The target was the transposon-encoded protein TnpV from Selenomonas, possibly a single domain of it.

Target sequence: MPTGTEHGYWRSICKKYMQEQRADDWRYLLKIGRTDTFLNVVDQKFYEKEYSVPMEEYGVTEELKAKDPMAWIQCYNQVRAQIKERCSRTWKIFAQAMLIYSKRQESKLS

Starting nanobody, numbered sequentially along the chain: QVQLQESGGGLVQAGGSLRLSCAASGSISSSTTMGWYRQAPGKQREFVAISVDGSASYAGSVKGRFTISRDNAKNTVYLQMNSLEPEDTAVYYCNVLLNLDAYWGQGTQVTVSA

Every structure and binding outcome described here came from computation, and none was measured in an experiment.

## Round 1: S57I

We began in the binder's CDR2 with S57I, and computed binding went down. The original serine had rested against I100, in a helical stretch of the target. With isoleucine in its place, the nanobody could no longer be positioned reliably, so there were no new contacts to read.

A greasier side chain might have seemed a natural partner for I100. Isoleucine, however, branches at its first side-chain carbon, and that bulk near the backbone may have been hard to accommodate. The starting design remained the running best.

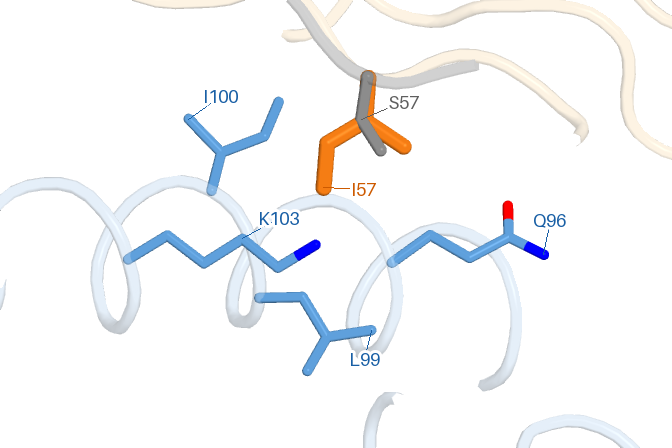
S57I is shown near target Q96, L99, I100 and K103, with the old side chain in gray, the new one in orange and the target's residues in blue. The close-ups each come from a single predicted structure, whose polar contacts are dashed; the text follows the consensus of the predictions, so the two can differ.

## Round 2: A102L

Next came A102L in CDR3, which lowered computed binding. The binder's alanine had set its methyl group against target T90, whereas the leucine variant gave no dependable model of the complex. One plausible reading was that this spot had room for a small side chain and little more. Alanine stayed.

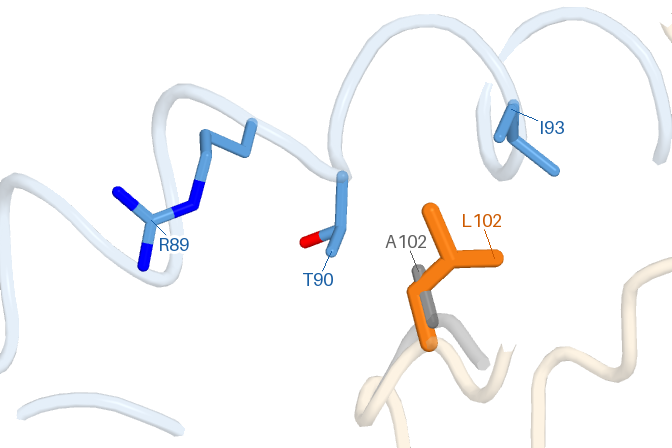
A102L is shown beside target R89, T90 and I93.

## Round 3: N95H

With N95H, at the base of CDR3, computed binding fell. The binder's asparagine had only grazed target I93, and the histidine version had no trustworthy binding arrangement. Losing so faint a contact hardly explained the result. The larger ring may have crowded neighbouring residues or disturbed the loop, and the mutation was dropped.

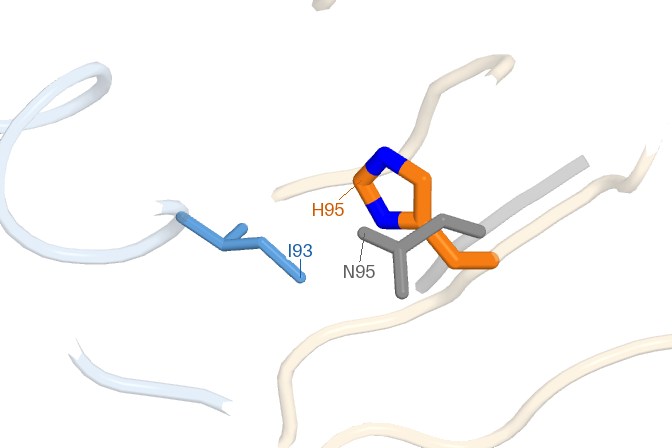
N95H is shown next to target I93.

## Round 4: L100M/D101Y

Two adjacent CDR3 positions changed together in L100M/D101Y, and computed binding went down. The binder's L100 had nestled against target K45, F46, K49 and F94, with a backbone hydrogen bond to K49. Beside it, D101 had formed a salt bridge with that same lysine.

The double mutant could not be placed with confidence. Tyrosine lacked the negative charge for the salt bridge, and methionine replaced a compact, branched side chain with a more flexible one. Either could have been costly, and neither was kept.

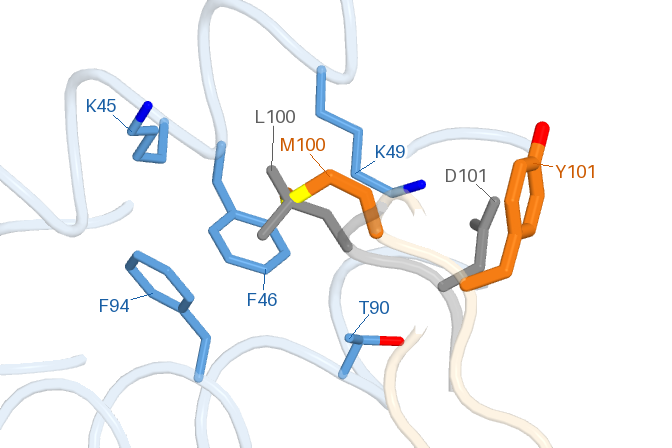
L100M/D101Y is laid onto the earlier design's pose, with target K45, F46, K49, T90 and F94 drawn.

## Round 5: L97F/A102F

L97F/A102F put two aromatic rings into CDR3, and computed binding declined. The binder's L97 had lain against target I93 and F94, and A102 against T90. No convincing complex emerged after the change.

Phenylalanine suited hydrophobic neighbours in principle, but the rings may have needed more space than this surface offered. That would agree with the result for leucine at binder position 102, although the blame could not be divided between the two mutations. The starting design was still the running best.

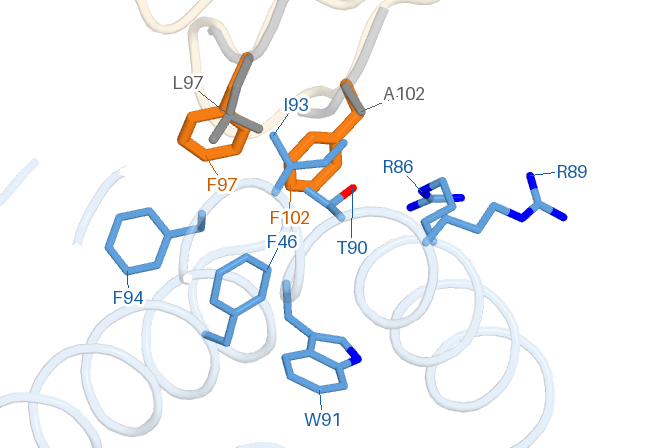
L97F/A102F is laid onto the earlier design's pose, near target F46, T90, I93 and F94.

## Round 6: D101E

Computed binding went up with D101E in CDR3. The binder's aspartate had made a salt bridge with target K49, and the glutamate made it too, so the contacts alone did not account for the gain.

Glutamate carried the same charge on a side chain one carbon longer, which may have let it meet the lysine with less strain. D101E was carried forward into the new running best.

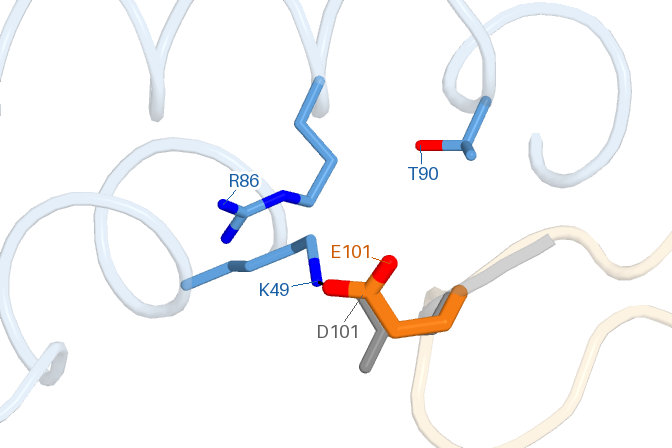
D101E is shown with target K49, R86 and T90.

## Round 7: L100F

The single CDR3 mutation L100F sent computed binding sharply down. The binder's leucine had fitted among target F46, F94 and the long side chains of K45 and K49, while its backbone bonded to K49. With phenylalanine, the prediction failed to settle on a credible complex.

Aromatic neighbours were evidently no guarantee that another ring would fit. The site seemed sensitive to shape, consistent with the earlier loss in the methionine-containing variant. The running best kept its leucine.

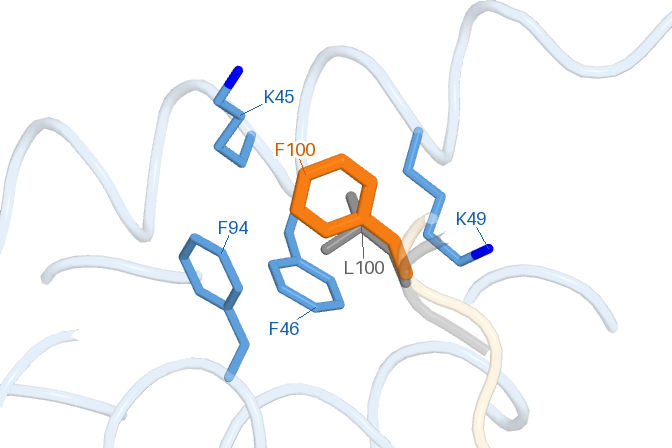
L100F is shown among target K45, F46, K49 and F94.

## Round 8: S57L

Back in CDR2, S57L raised computed binding. Where the binder's serine had leaned only on target I100, leucine reached Q96, L99 and I100. The binder's I50 also gained contact with target I100, extending the hydrophobic packing along this helix.

The comparison with round 1 was instructive, because leucine and isoleucine have the same atoms. Leucine branches one carbon farther out, which probably let it reach the target without crowding near its own backbone. S57L joined D101E in the running best.

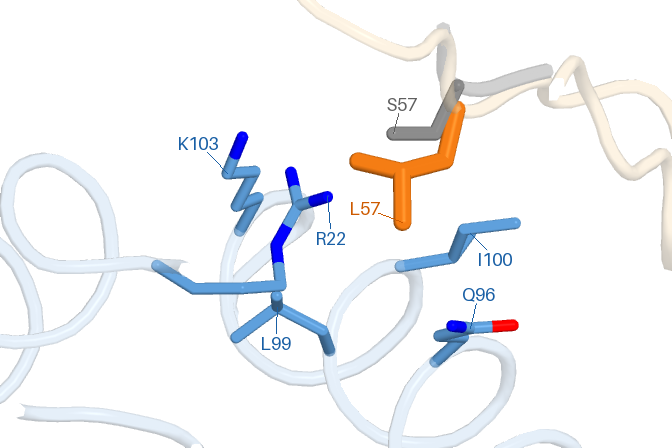
S57L is shown with target R22, Q96, L99, I100 and K103.

## Round 9: L57T/L97F

Pairing a CDR2 mutation with one in CDR3, L57T/L97F brought computed binding down steeply. The binder's L57 had covered target Q96, L99 and I100, while L97 had met I93 and F94. The variant's position on the target was too uncertain to assign contacts.

Threonine was shorter and more polar than leucine, and it shared the early branch of isoleucine. Phenylalanine at binder position 97 had now appeared in two weaker variants, but never alone. Both mutations were suspects, and both were discarded.

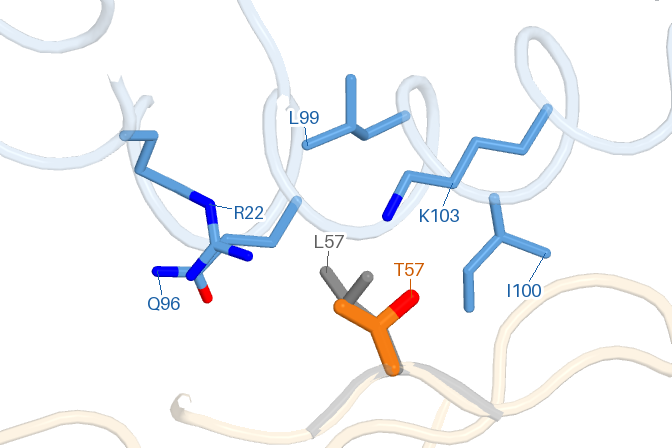
The L57T mutation is laid onto the earlier design's pose, near target R22, Q96, L99 and I100.

## Round 10: L97I

L97I merely moved a branch within one CDR3 side chain, yet computed binding dropped a long way. The binder's leucine had packed against target I93 and F94, and isoleucine left no reliable bound model.

Since size and hydrophobicity were essentially unchanged, the likely issue was geometry, either in the fit to the target or in the shape of the loop. This time the loss belonged to position 97 alone, and L97 was retained.

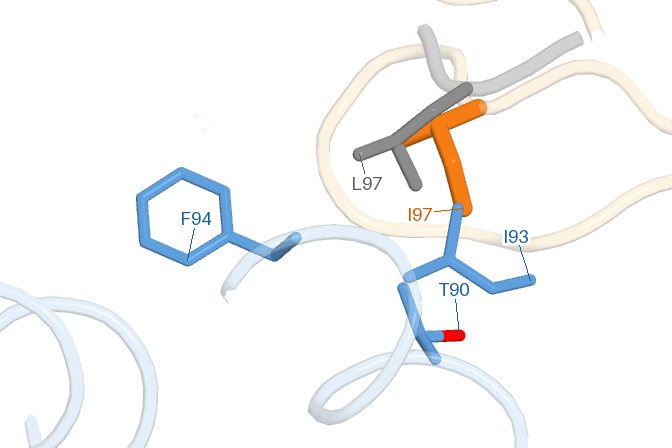
L97I is shown near target T90, I93 and F94.

## Round 11: I50V/S55Q

For the CDR2 pair I50V/S55Q, computed binding went down. The binder's I50 had touched target Q96, A97 and I100, but the shorter valine reached only Q96. The binder's S55 had rested on target R104 and hydrogen-bonded to it, whereas glutamine lay against I100 instead.

The variant thus gave up both packing on the helix and a polar link to the arginine. The thinner packing was a reasonable explanation, though this round could not separate the two effects. The running best did not change.

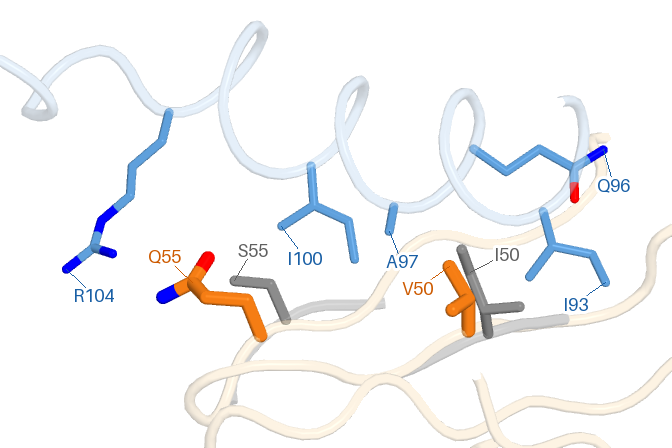
I50V/S55Q is shown with target I93, Q96, A97, I100 and R104.

## Round 12: S55Y

S55Y in CDR2 left computed binding about level. Like the serine, the binder's new tyrosine touched target R104 and hydrogen-bonded to it, and it added packing against I100. Meanwhile, the backbone hydrogen bond between binder D53 and target R104 disappeared.

The gain and the loss may have cancelled out. A large side chain was tolerated here but brought no clear benefit, so the running best kept serine.

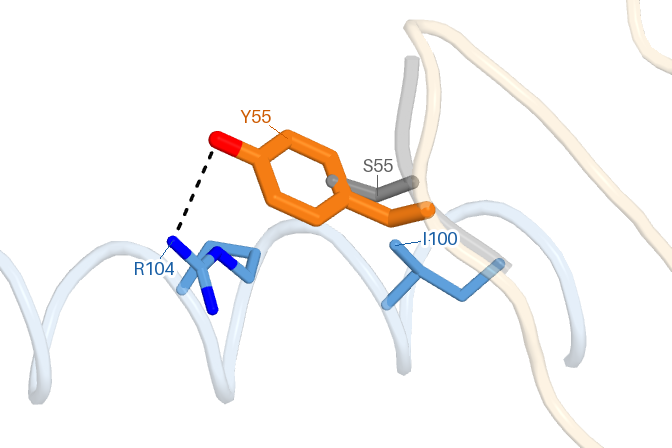
S55Y is shown beside target I100 and R104.

## Round 13: S55F/L100I

Computed binding plunged with S55F/L100I, which altered both CDR2 and CDR3. The binder's S55 had bonded to target R104, and L100 had occupied the site formed by K45, F46, K49 and F94. No well-defined complex was predicted for the variant.

Phenylalanine had no hydroxyl to offer the arginine, while isoleucine reshaped a position that had already proved sensitive. The tolerance of tyrosine at binder position 55 cast more suspicion on L100I, without isolating it. Neither mutation went forward.

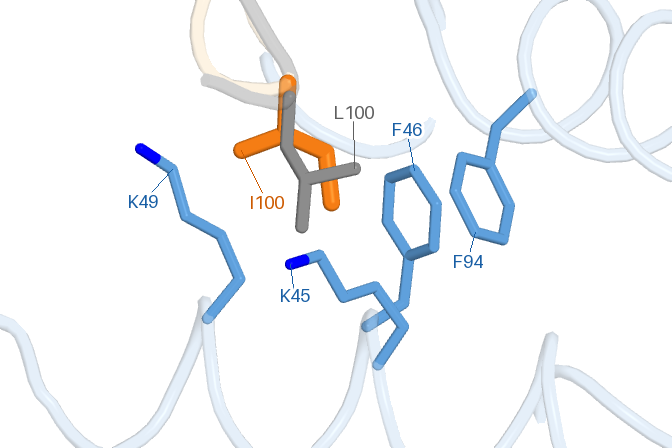
The L100I mutation is shown among target K45, F46, K49 and F94.

## Round 14: S31G/L97R

S31G/L97R combined mutations in CDR1 and CDR3, and computed binding went down by a wide margin. The binder's S31 had only brushed target Y101, whereas L97 had sat against I93 and F94. The pair left the binding arrangement unresolved.

Arginine brought a long, charged side chain to a hydrophobic patch, making it the likelier cause. Glycine could also have loosened CDR1, however. The running best stood.

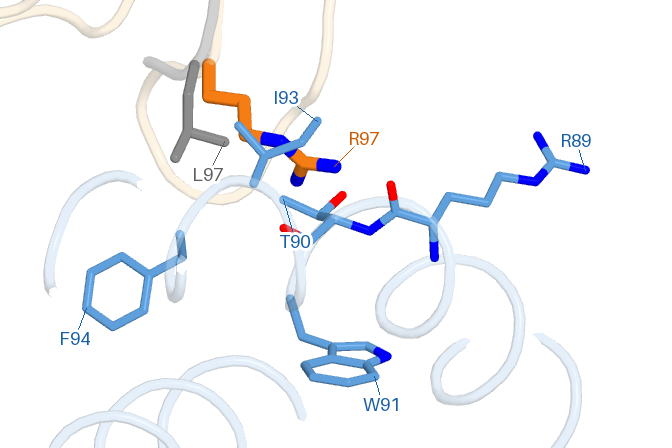
The L97R mutation is laid onto the earlier design's pose, near target T90, I93 and F94.

## Round 15: S55G/A56T

With S55G/A56T in CDR2, computed binding went up substantially. Glycine gave up the serine's hydrogen bond to target R104 and only skimmed I100 and R104. The binder's T56, like the alanine before it, made just a glancing contact with target I100.

The new interactions appeared next door. The binder's L57 now packed against R22, in a loop of the target, and binder Y58 formed a backbone hydrogen bond to that arginine. Glycine's flexibility, threonine's backbone preferences or both may have let CDR2 settle differently. The serine's hydrogen bond was apparently dispensable in this setting, and both mutations entered the running best.

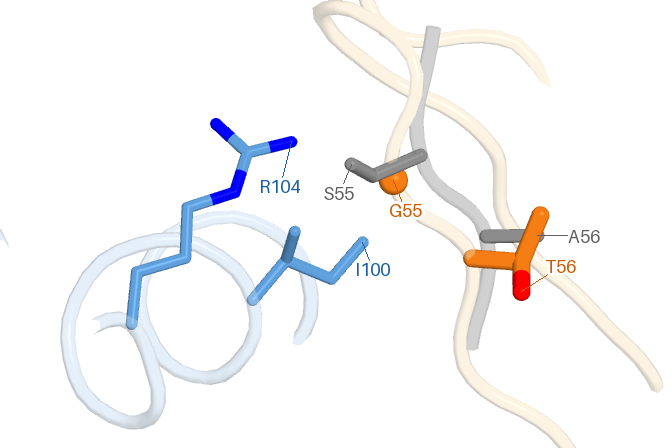
S55G/A56T is shown near target I100 and R104.

## Round 16: T33I

In CDR1, T33I left computed binding essentially unchanged. The binder's threonine and its replacement both lay against target A97, and binder L97 picked up a contact with target T90. Trading a hydroxyl for more hydrocarbon, even with that added contact, gave no clear advantage. The running best kept T33.

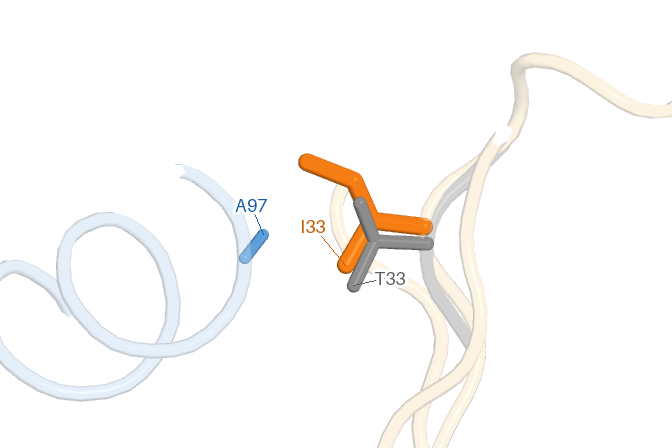
T33I is shown next to target A97.

## What the predictions favored

The best design overall was the one from round 15, carrying S55G/A56T/S57L/D101E. Its computed binding was far above that of the start, although its interface was predicted with only moderate confidence.

Final sequence: QVQLQESGGGLVQAGGSLRLSCAASGSISSSTTMGWYRQAPGKQREFVAISVDGGTLYAGSVKGRFTISRDNAKNTVYLQMNSLEPEDTAVYYCNVLLNLEAYWGQGTQVTVSA

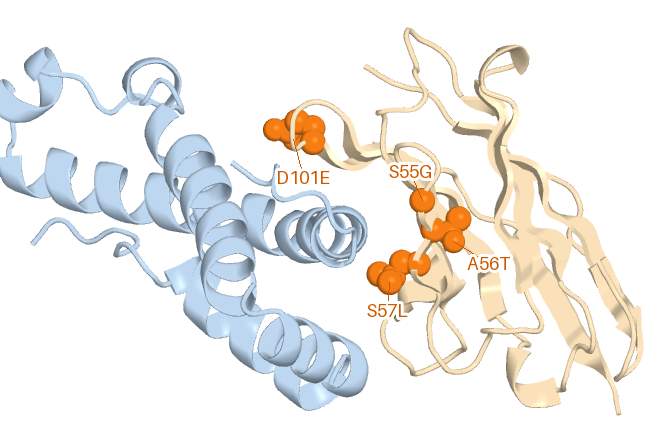
The whole final complex is shown with the target in pale blue, the binder in pale orange and the side chains that differ from the start as orange spheres.

The predictions favored closely fitted hydrophobic side chains along the target's helical stretch from I93 to Y101. In CDR3, that meant leucine at binder position 97, against target I93 and F94, and leucine at 100, among target K45, F46, K49 and F94. Next to them, an acidic residue at binder position 101 paired with target K49, with glutamate preferred to aspartate.

In CDR2, the models favored leucine at 57, spanning target R22, Q96, L99 and I100, together with glycine and threonine as a pair at 55 and 56. Binder I50 and V52 added packing around target I100, D53 hydrogen-bonded to target Y101 and R104, and the Y58 backbone bonded to target R22. In the framework, binder Y37, F47 and W104 covered target I93 and Q96, with Y37 supplying a hydrogen bond to Q96. Binder position 33 accepted threonine or isoleucine against target A97.

The predictions argued against isoleucine at binder positions 57 and 97, phenylalanine at 100, histidine at 95 and leucine at 102. Charge at 97, loss of charge at 101 and a shorter residue at 50 also looked unfavorable, though those were tested only in combination. Above all, the modelled interface rewarded side chains of the right shape, and extra size or hydrophobicity alone was not enough.